User: The target is a YdhG-like domain-containing protein from Bacteroidota, possibly a single domain of it, and the binder is a nanobody.

Target sequence: MGNVEDFISQLENDQKEIMLYFHELLAHQLELEDRIRFKIPFYYHKSWVCYLNPIKKNAVELAFLFGQELSNQQGLLEANGRKQVAGIRFSKVEEIPVDLVYEVIQEALMLDEMKYNKRKSKSP

Starting nanobody: EVQLVESGGGLVQPGGSLTLSCAASGSSFSDLDFAWYRQAPGKKRELVAGIFKNGVAIYMDSVKGRFTISRDNAKNSVYLQMNSLRAEDTAVYYCTAELFIRGGPRDPEYWGQGTLVTVSS

The predicted pose of the binder on its target:
Amino acid sequence: MGNVEDFISQLENDQKEIMLYFHELLAHQLELEDRIRFKIPFYYHKSWVCYLNPIKKNAVELAFLFGQELSNQQGLLEANGRKQVAGIRFSKVEEIPVDLVYEVIQEALMLDEMKYNKRKSKSP
Amino acid sequence: EVQLVESGGGLVQPGGSLTLSCAASGSSFSDLDFAWYRQAPGKKRELVAGIFKNGVAIYMDSVKGRFTISRDNAKNSVYLQMNSLRAEDTAVYYCTAELFIRGGPRDPEYWGQGTLVTVSS
């Protein structure tokens, strides 16, 4: 059991269910590297892509480090006064719009890949 | 190994401002991610803000819009600018550093000794 799985095991109720859903999706299905960073779960592809932040006792934010560069065609992302980060808050696992959220995640992974390729092409 | 020394704590009135500094020594400053944590009396230690080596910053809701984390790789230093201070910001503030090791079982973590911030009239 990894450090992220330990973190999630200590949560309760809806927060735990939401976190388990996203951890299975991000770490196991999408095979992103997971780590506890700044005491919360972060997910890495070519760089840090997103994190899961428990909010108070009743919600979880899935936040994207470069979320304000995503299209937001789904209308789900909220910046909440942040300059680069934008995220989506969930209160219940059954309310997650799974197809739309998956689209946001895939766009974020594509953005991460594009940024990586730009960095690599600038290095001889 | 990394050593972290915080400074800039003190007594300030509500609504005031204060800048905390964290001087890092040892190797590899530019490879580290940094954070500020705080612990108020009788409370759990909590993240305040973090900054990745690439400069991306994150903030907890309680300080968004009031605090700014920054780093200066040339001076091996990390800063926390605290504005619009409130009584609930009273705490010992700790500078921390984490080194990300890709594929490793754990990331080394370093902590300073803390600096006290008191917000009181």

Where do they meet?

Model: The site spans several target strands and loops. It offers a charged stretch, with Glu33, Arg35 and Arg37, and a largely aromatic surface, with Phe38, Phe42, Tyr44, Trp48, Tyr51, Leu65 and Phe66. The nanobody's CDR3 loop faces the charges, while CDR2 covers much of the aromatic surface.

All structures and binding outcomes here are computed, not measured. Numbering is sequential along each chain and follows no antibody scheme. Each candidate mutates the best nanobody so far, called the baseline, and is compared with it.

User: What happens with Phe52→Glu and Gly104→Val?

Model: Phe52 in CDR2 rests against the target's Phe38, Phe42, Trp48 and Leu65, while Gly104 in CDR3 makes a backbone hydrogen bond to target Arg35. The candidate is predicted to bind far worse. No reliable pose emerges. Burying a charge among hydrophobic side chains is a plausible cause, though the valine may contribute.

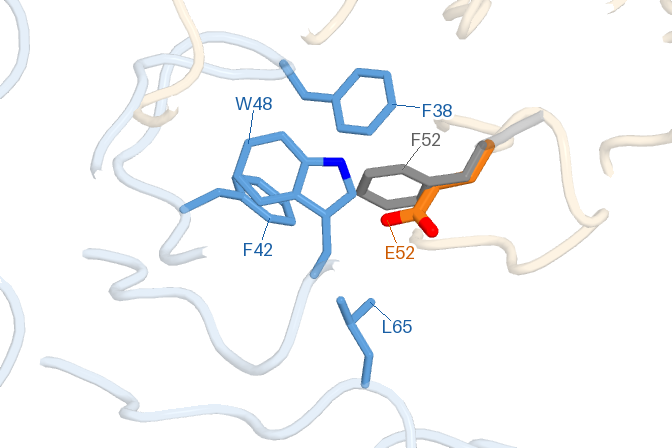
Phe52→Glu overlaid on the baseline pose, with the old side chain gray, the new one orange, and target Phe38, Phe42, Trp48 and Leu65 blue. In every panel, a dashed line is a polar contact in that particular model; the text goes by what most predictions agree on, which may be fewer bonds.

User: What about Leu99→Gly with Ile101→Tyr?

Model: In CDR3, Leu99 grazes target Arg37, and Ile101 has a backbone hydrogen bond to target Arg35. This pair is computed to be strongly unfavorable. The nanobody cannot be placed with confidence, perhaps because added flexibility or a bulky ring disturbs the loop.

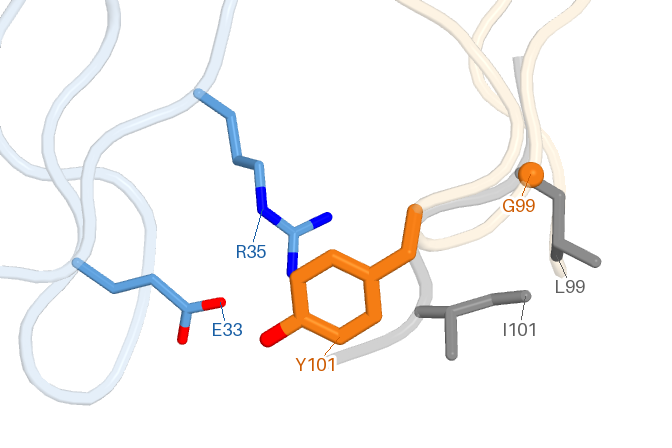
Leu99→Gly and Ile101→Tyr overlaid on the baseline pose, near target Glu33 and Arg35.

User: And Val56→Thr alone?

Model: Val56 in CDR2 lies against target Leu65 and Phe66. The mutation is expected to reduce affinity sharply, leaving no dependable pose. Threonine is about the size of valine, so the likely problem is a hydroxyl replacing a methyl at a hydrophobic contact.

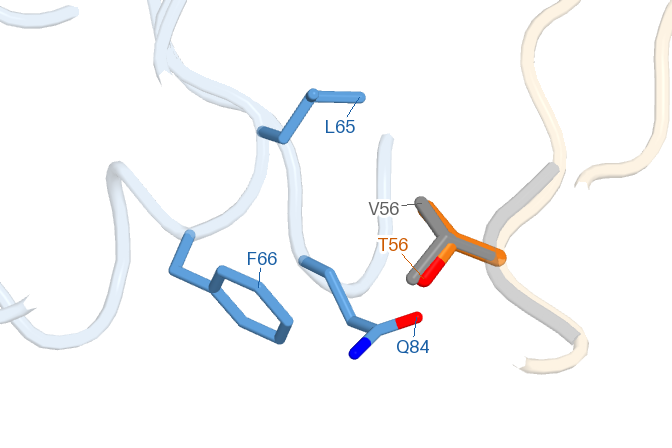
Val56→Thr overlaid on the baseline pose, beside target Leu65, Phe66 and Gln84.

User: How does Gly104→Asp fare?

Model: Gly104 bonds to target Arg35 through its backbone. This candidate is predicted to bind better and becomes the baseline. Asp104 keeps that hydrogen bond. Its negative charge may suit the nearby arginine, although no new salt bridge appears.

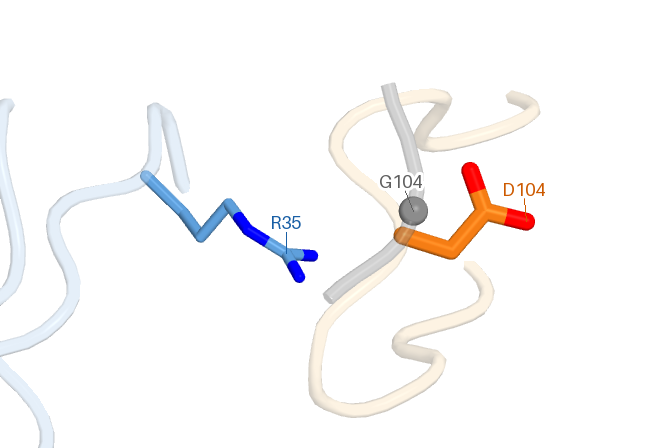
Gly104→Asp beside target Arg35.

User: What do Phe100→Leu and Arg102→Tyr do?

Model: In CDR3, Phe100 contacts target Arg35, Arg37, Tyr44 and Trp48, while Arg102 leans on target Tyr44 and hydrogen-bonds to the backbone of target His45. The result is expected to be a much weaker binder. Its placement is uncertain, and losing either the broad ring or the arginine's hydrogen bond could be responsible.

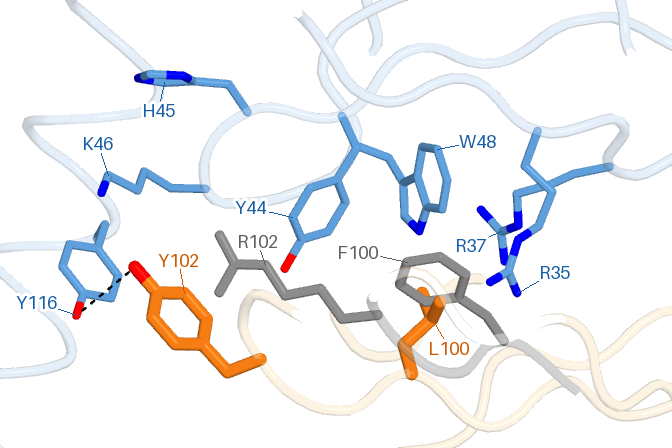
Phe100→Leu and Arg102→Tyr with target residues including Arg35, Arg37, Tyr44, His45 and Trp48.

User: Suppose Phe52→Tyr comes with Arg102→Gly?

Model: Phe52 sits in the target's hydrophobic patch, and Arg102 meets target Tyr44 and His45. By the score, this candidate is far inferior. No convincing complex forms in the model. The added hydroxyl may suit the patch poorly, and glycine removes the arginine side chain entirely, but the effects cannot be separated.

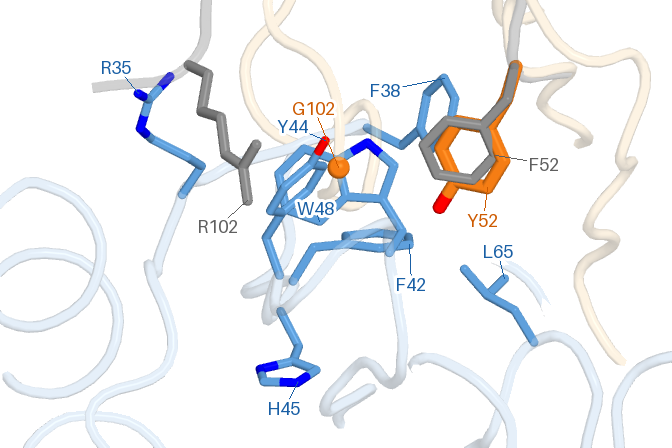
Phe52→Tyr and Arg102→Gly overlaid on the baseline pose, near target Phe38, Phe42, Tyr44, His45 and Trp48.

User: How about Leu99→Lys and Pro105→Glu?

Model: Both CDR3 residues make only glancing contact, Leu99 with target Arg37 and Pro105 with target Asn3 and Arg35. Predicted binding is essentially unchanged, so the baseline stays. Lys99 remains peripheral. Glu105 gains a backbone hydrogen bond to target Asn3 and rests on Arg35, but approaches the target's negatively charged Asp34. The nanobody's Arg102 also loses its bond to target His45, so gains and losses may cancel.

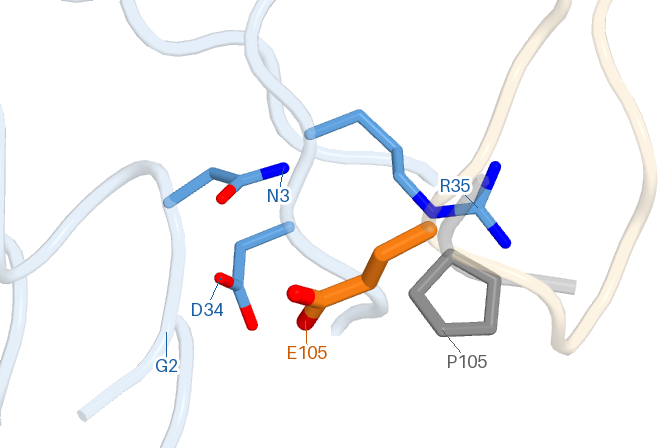
Pro105→Glu among target Gly2, Asn3, Asp34 and Arg35.

User: And Val56→Ile together with Pro105→Glu?

Model: Val56 touches target Leu65 and Phe66, while Pro105 skims target Asn3 and Arg35. The combination is computed to be highly unfavorable, with no trustworthy pose. The contacts do not explain this: isoleucine preserves hydrophobic character, and Glu105 is tolerated alongside Lys99.

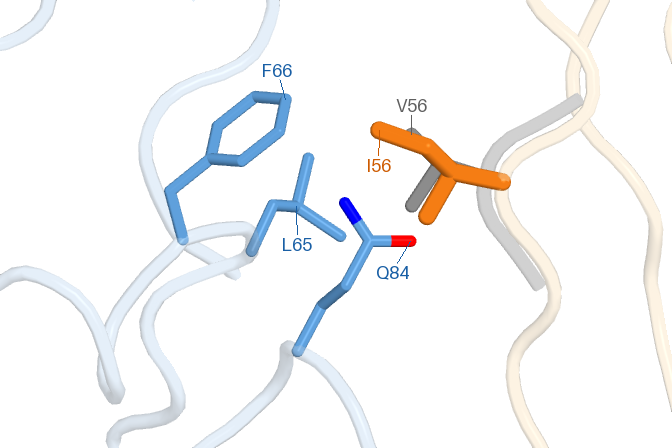
Val56→Ile overlaid on the baseline pose, beside target Leu65, Phe66 and Gln84.

User: What follows from Ala57→Val and Arg102→His?

Model: Ala57 in CDR2 brushes target Val85, and Arg102 reaches target Tyr44 and His45. Much worse binding is predicted, and the pose is unresolved. Histidine may lack the reach and charge of arginine, or valine may crowd CDR2.

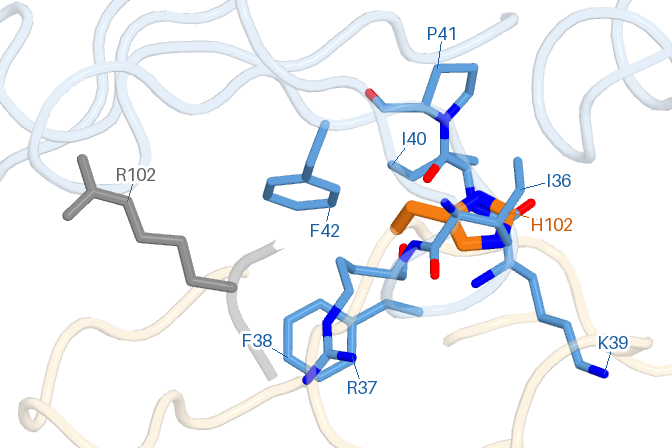
Arg102→His overlaid on the baseline pose, with target Ile36 through Phe42.

User: What about Gly50→Val plus Arg102→Ile?

Model: Gly50 in CDR2 lightly touches target Phe38, and Arg102 again engages target Tyr44 and His45. These mutations are expected to reduce affinity greatly. The model finds no reliable arrangement. There may be little room for a side chain at position 50, and isoleucine cannot reproduce arginine's polar contacts.

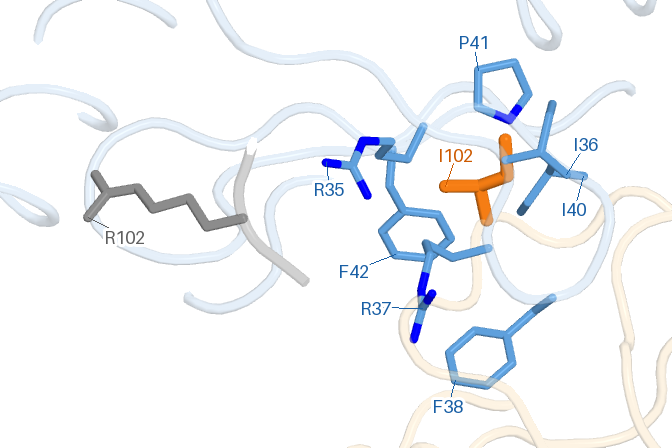
Arg102→Ile overlaid on the baseline pose, with target residues including Arg35, Arg37, Phe38 and Phe42.

User: How do Gly50→Phe and Glu98→Trp compare?

Model: Gly50 sits by target Phe38. Glu98 in CDR3 forms a salt bridge with target Arg37 and a hydrogen bond to the Phe38 backbone. The candidate is inferior by the score. It adopts a different pose, with Phe50 on target Leu20 and Glu24, and Trp98 also on Glu24. Added bulk and the lost salt bridge probably disfavor the original site.

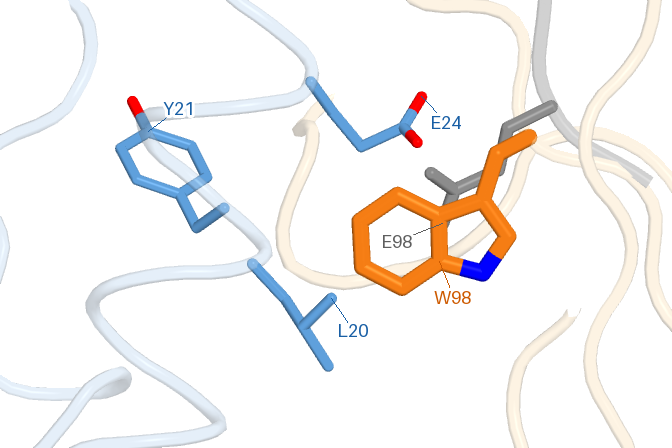
Glu98→Trp with the baseline laid onto the candidate's pose, near target Leu20, Tyr21 and Glu24.

User: What happens with Phe52→Met and Ile101→Val?

Model: Phe52 contacts target Phe38, Phe42, Trp48 and Leu65, and Ile101 bonds through its backbone to target Arg35. This candidate is expected to be a stronger binder, and both mutations join Asp104 in the baseline. The new residues keep the same contacts. Flexible methionine may fit the patch more comfortably, but neither mutation can be credited alone.

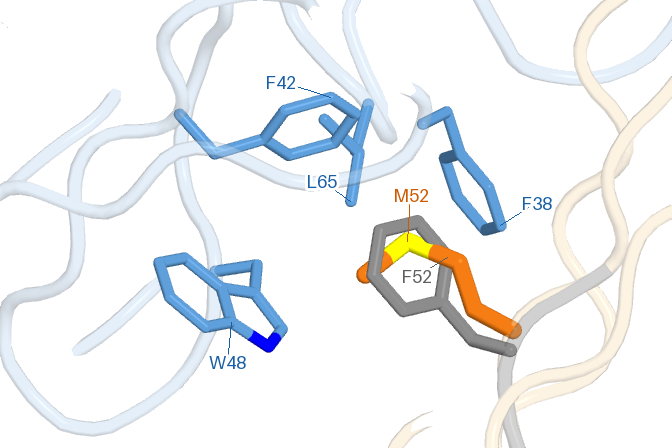
Phe52→Met against target Phe38, Phe42, Trp48 and Leu65.

User: And Leu99→Asn with Arg102→Lys?

Model: Leu99 just reaches target Arg37. In this baseline, Arg102 has a salt bridge to target Glu33 as well as its Tyr44 and His45 contacts. The pair is computed to be unfavorable. Asn99 stays marginal, and Lys102 keeps the salt bridge and tyrosine contact but loses the bond to His45. The nanobody's Val101 also loses its backbone bond to target Arg35. Positive charge alone may be insufficient at 102, though Asn99 could also shift the loop.

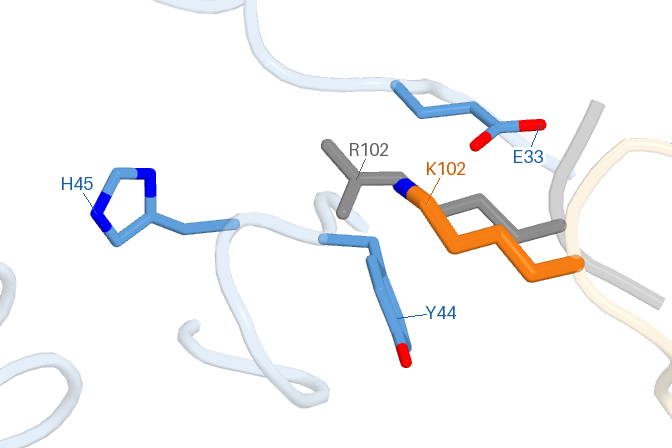
Arg102→Lys beside target Glu33, Tyr44 and His45.

User: What about Met52→Val and Val56→Ile?

Model: Met52 lies on target Phe38, Phe42, Trp48 and Leu65, and Val56 on target Leu65 and Phe66. Together the mutations are expected to enhance affinity, and both enter the baseline. Val52 keeps the three aromatic partners but gives up Leu65, while Ile56 holds Leu65 and Phe66 and adds target Gln84.

In CDR1, Asp33 trades contact with target Phe38 for packing against target Arg37 and Trp48, plus a hydrogen bond to the latter. Framework Tyr37 leaves target Lys39, and framework Lys64 no longer sits near the like-charged target Arg82. The smaller residue at 52 may let the nanobody settle differently, which could explain why Ile56 fares better here than alongside Phe52 and Glu105.

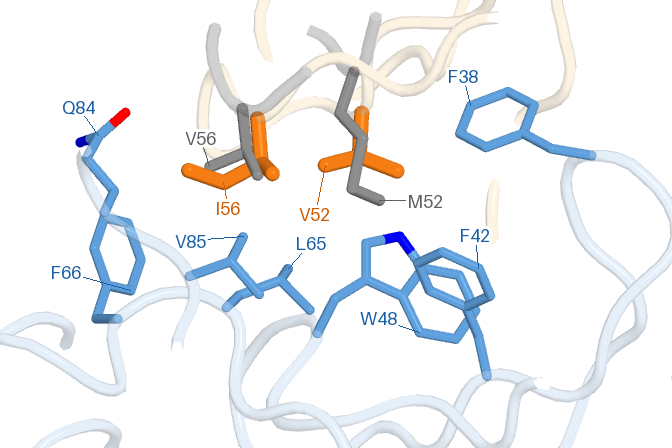
Met52→Val and Val56→Ile among target Phe38, Phe42, Trp48, Leu65, Phe66 and Gln84.

User: How do Val52→Leu and Asn54→Leu fare?

Model: Val52 touches target Phe38, Phe42 and Trp48. Asn54 in CDR2 hydrogen-bonds to target Ser47 and the Trp48 backbone, and rests on target Phe66. The candidate is predicted to bind far worse. Leu52 exchanges target Phe42 for Leu65, and Leu54 touches target Ser47, Phe66 and Arg119 without either hydrogen bond. The nanobody's Asp33 also loses packing against target Arg37 and Trp48. The missing bonds are a likely cost, possibly compounded by the altered fit at 52.

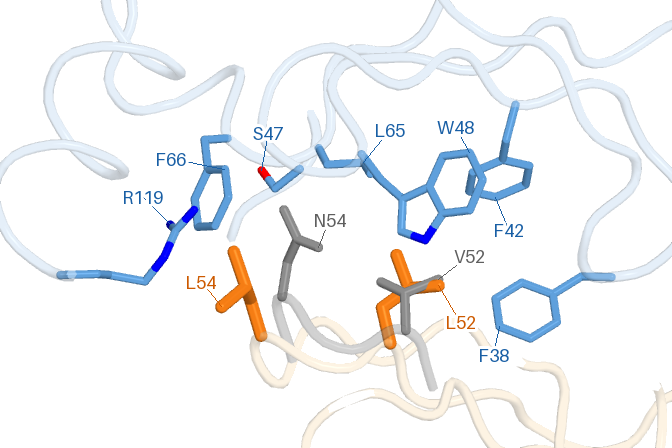
Val52→Leu and Asn54→Leu with target residues including Phe42, Ser47, Trp48, Leu65 and Phe66.

User: What do Lys53→Ser and Asn54→Trp do?

Model: Lys53 in CDR2 hydrogen-bonds to target Tyr44 and lies along it and Trp48. Asn54 bonds to target Ser47 and Trp48. A much weaker binder is expected, with no credible pose. Serine is probably too short to replace lysine, and tryptophan may be too large for asparagine's polar niche.

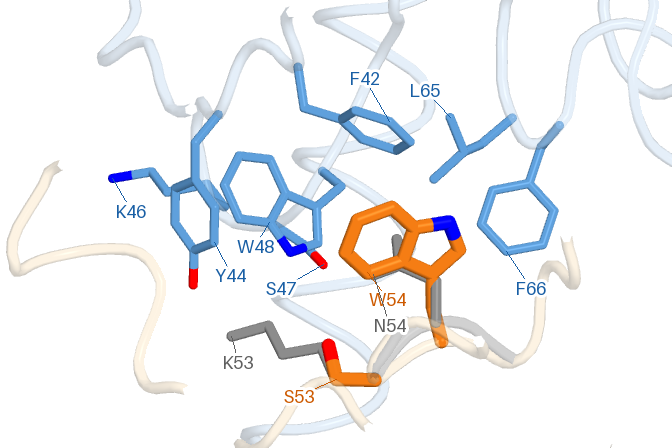
Lys53→Ser and Asn54→Trp overlaid on the baseline pose, near target Tyr44, Ser47, Trp48 and Phe66.

User: And Phe100→Tyr?

Model: Phe100 nestles among target Glu33, Arg35, Tyr44 and Trp48. This mutation is computed to be unfavorable. Tyr100 keeps those contacts and adds a hydrogen bond to Glu33, and framework Tyr37 regains target Lys39, so the contacts do not explain the decline. Stripping water from the hydroxyl may cost more than its bond returns.

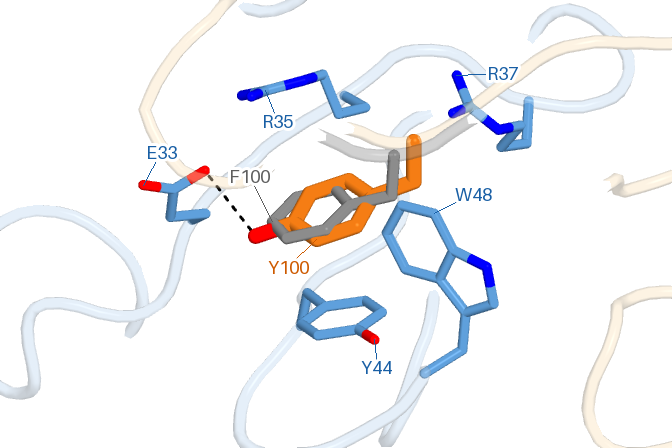
Phe100→Tyr among target Glu33, Arg35, Arg37, Tyr44 and Trp48.

User: Which design is best overall?

Model: It carries Phe52→Val, Val56→Ile, Ile101→Val and Gly104→Asp. It is predicted to bind far better than the starting nanobody, with a confidently modeled interface.

Final nanobody: EVQLVESGGGLVQPGGSLTLSCAASGSSFSDLDFAWYRQAPGKKRELVAGIVKNGIAIYMDSVKGRFTISRDNAKNSVYLQMNSLRAEDTAVYYCTAELFVRGDPRDPEYWGQGTLVTVSS

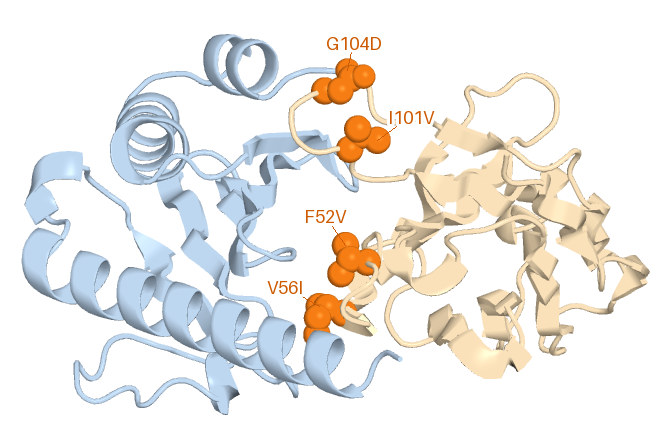
The whole final complex, with the target pale blue, the nanobody pale orange and the mutated side chains as orange spheres.

User: What does this target want from a binder?

Model: The predictions favor hydrophobic cover for the target's aromatic surface. The nanobody's Ala35, Leu47, Val52 and Ile58 surround target Phe38, and Ile56 covers target Leu65 and Phe66. Compact Val52 paired with Ile56 does best, with Lys53 and Asn54 supplying hydrogen bonds alongside.

At the charged stretch, they favor acidic side chains at binder positions 33, 98 and 107 for salt bridges with target Arg37, with Asp107 also reaching target Arg35. Binder residues 101, 103 and 104 add backbone hydrogen bonds, and aspartate is preferred to glycine at 104. Phenylalanine suits binder position 100, and arginine at 102 links target Glu33, Tyr44 and His45.

The clearest things to avoid are threonine at binder position 56 and tyrosine at 100, each unfavorable on its own in the predictions. Paired mutations also argue, less directly, against polar groups at 52, bulk at 50, and replacing the nanobody's Lys53, Asn54, Glu98 or Arg102.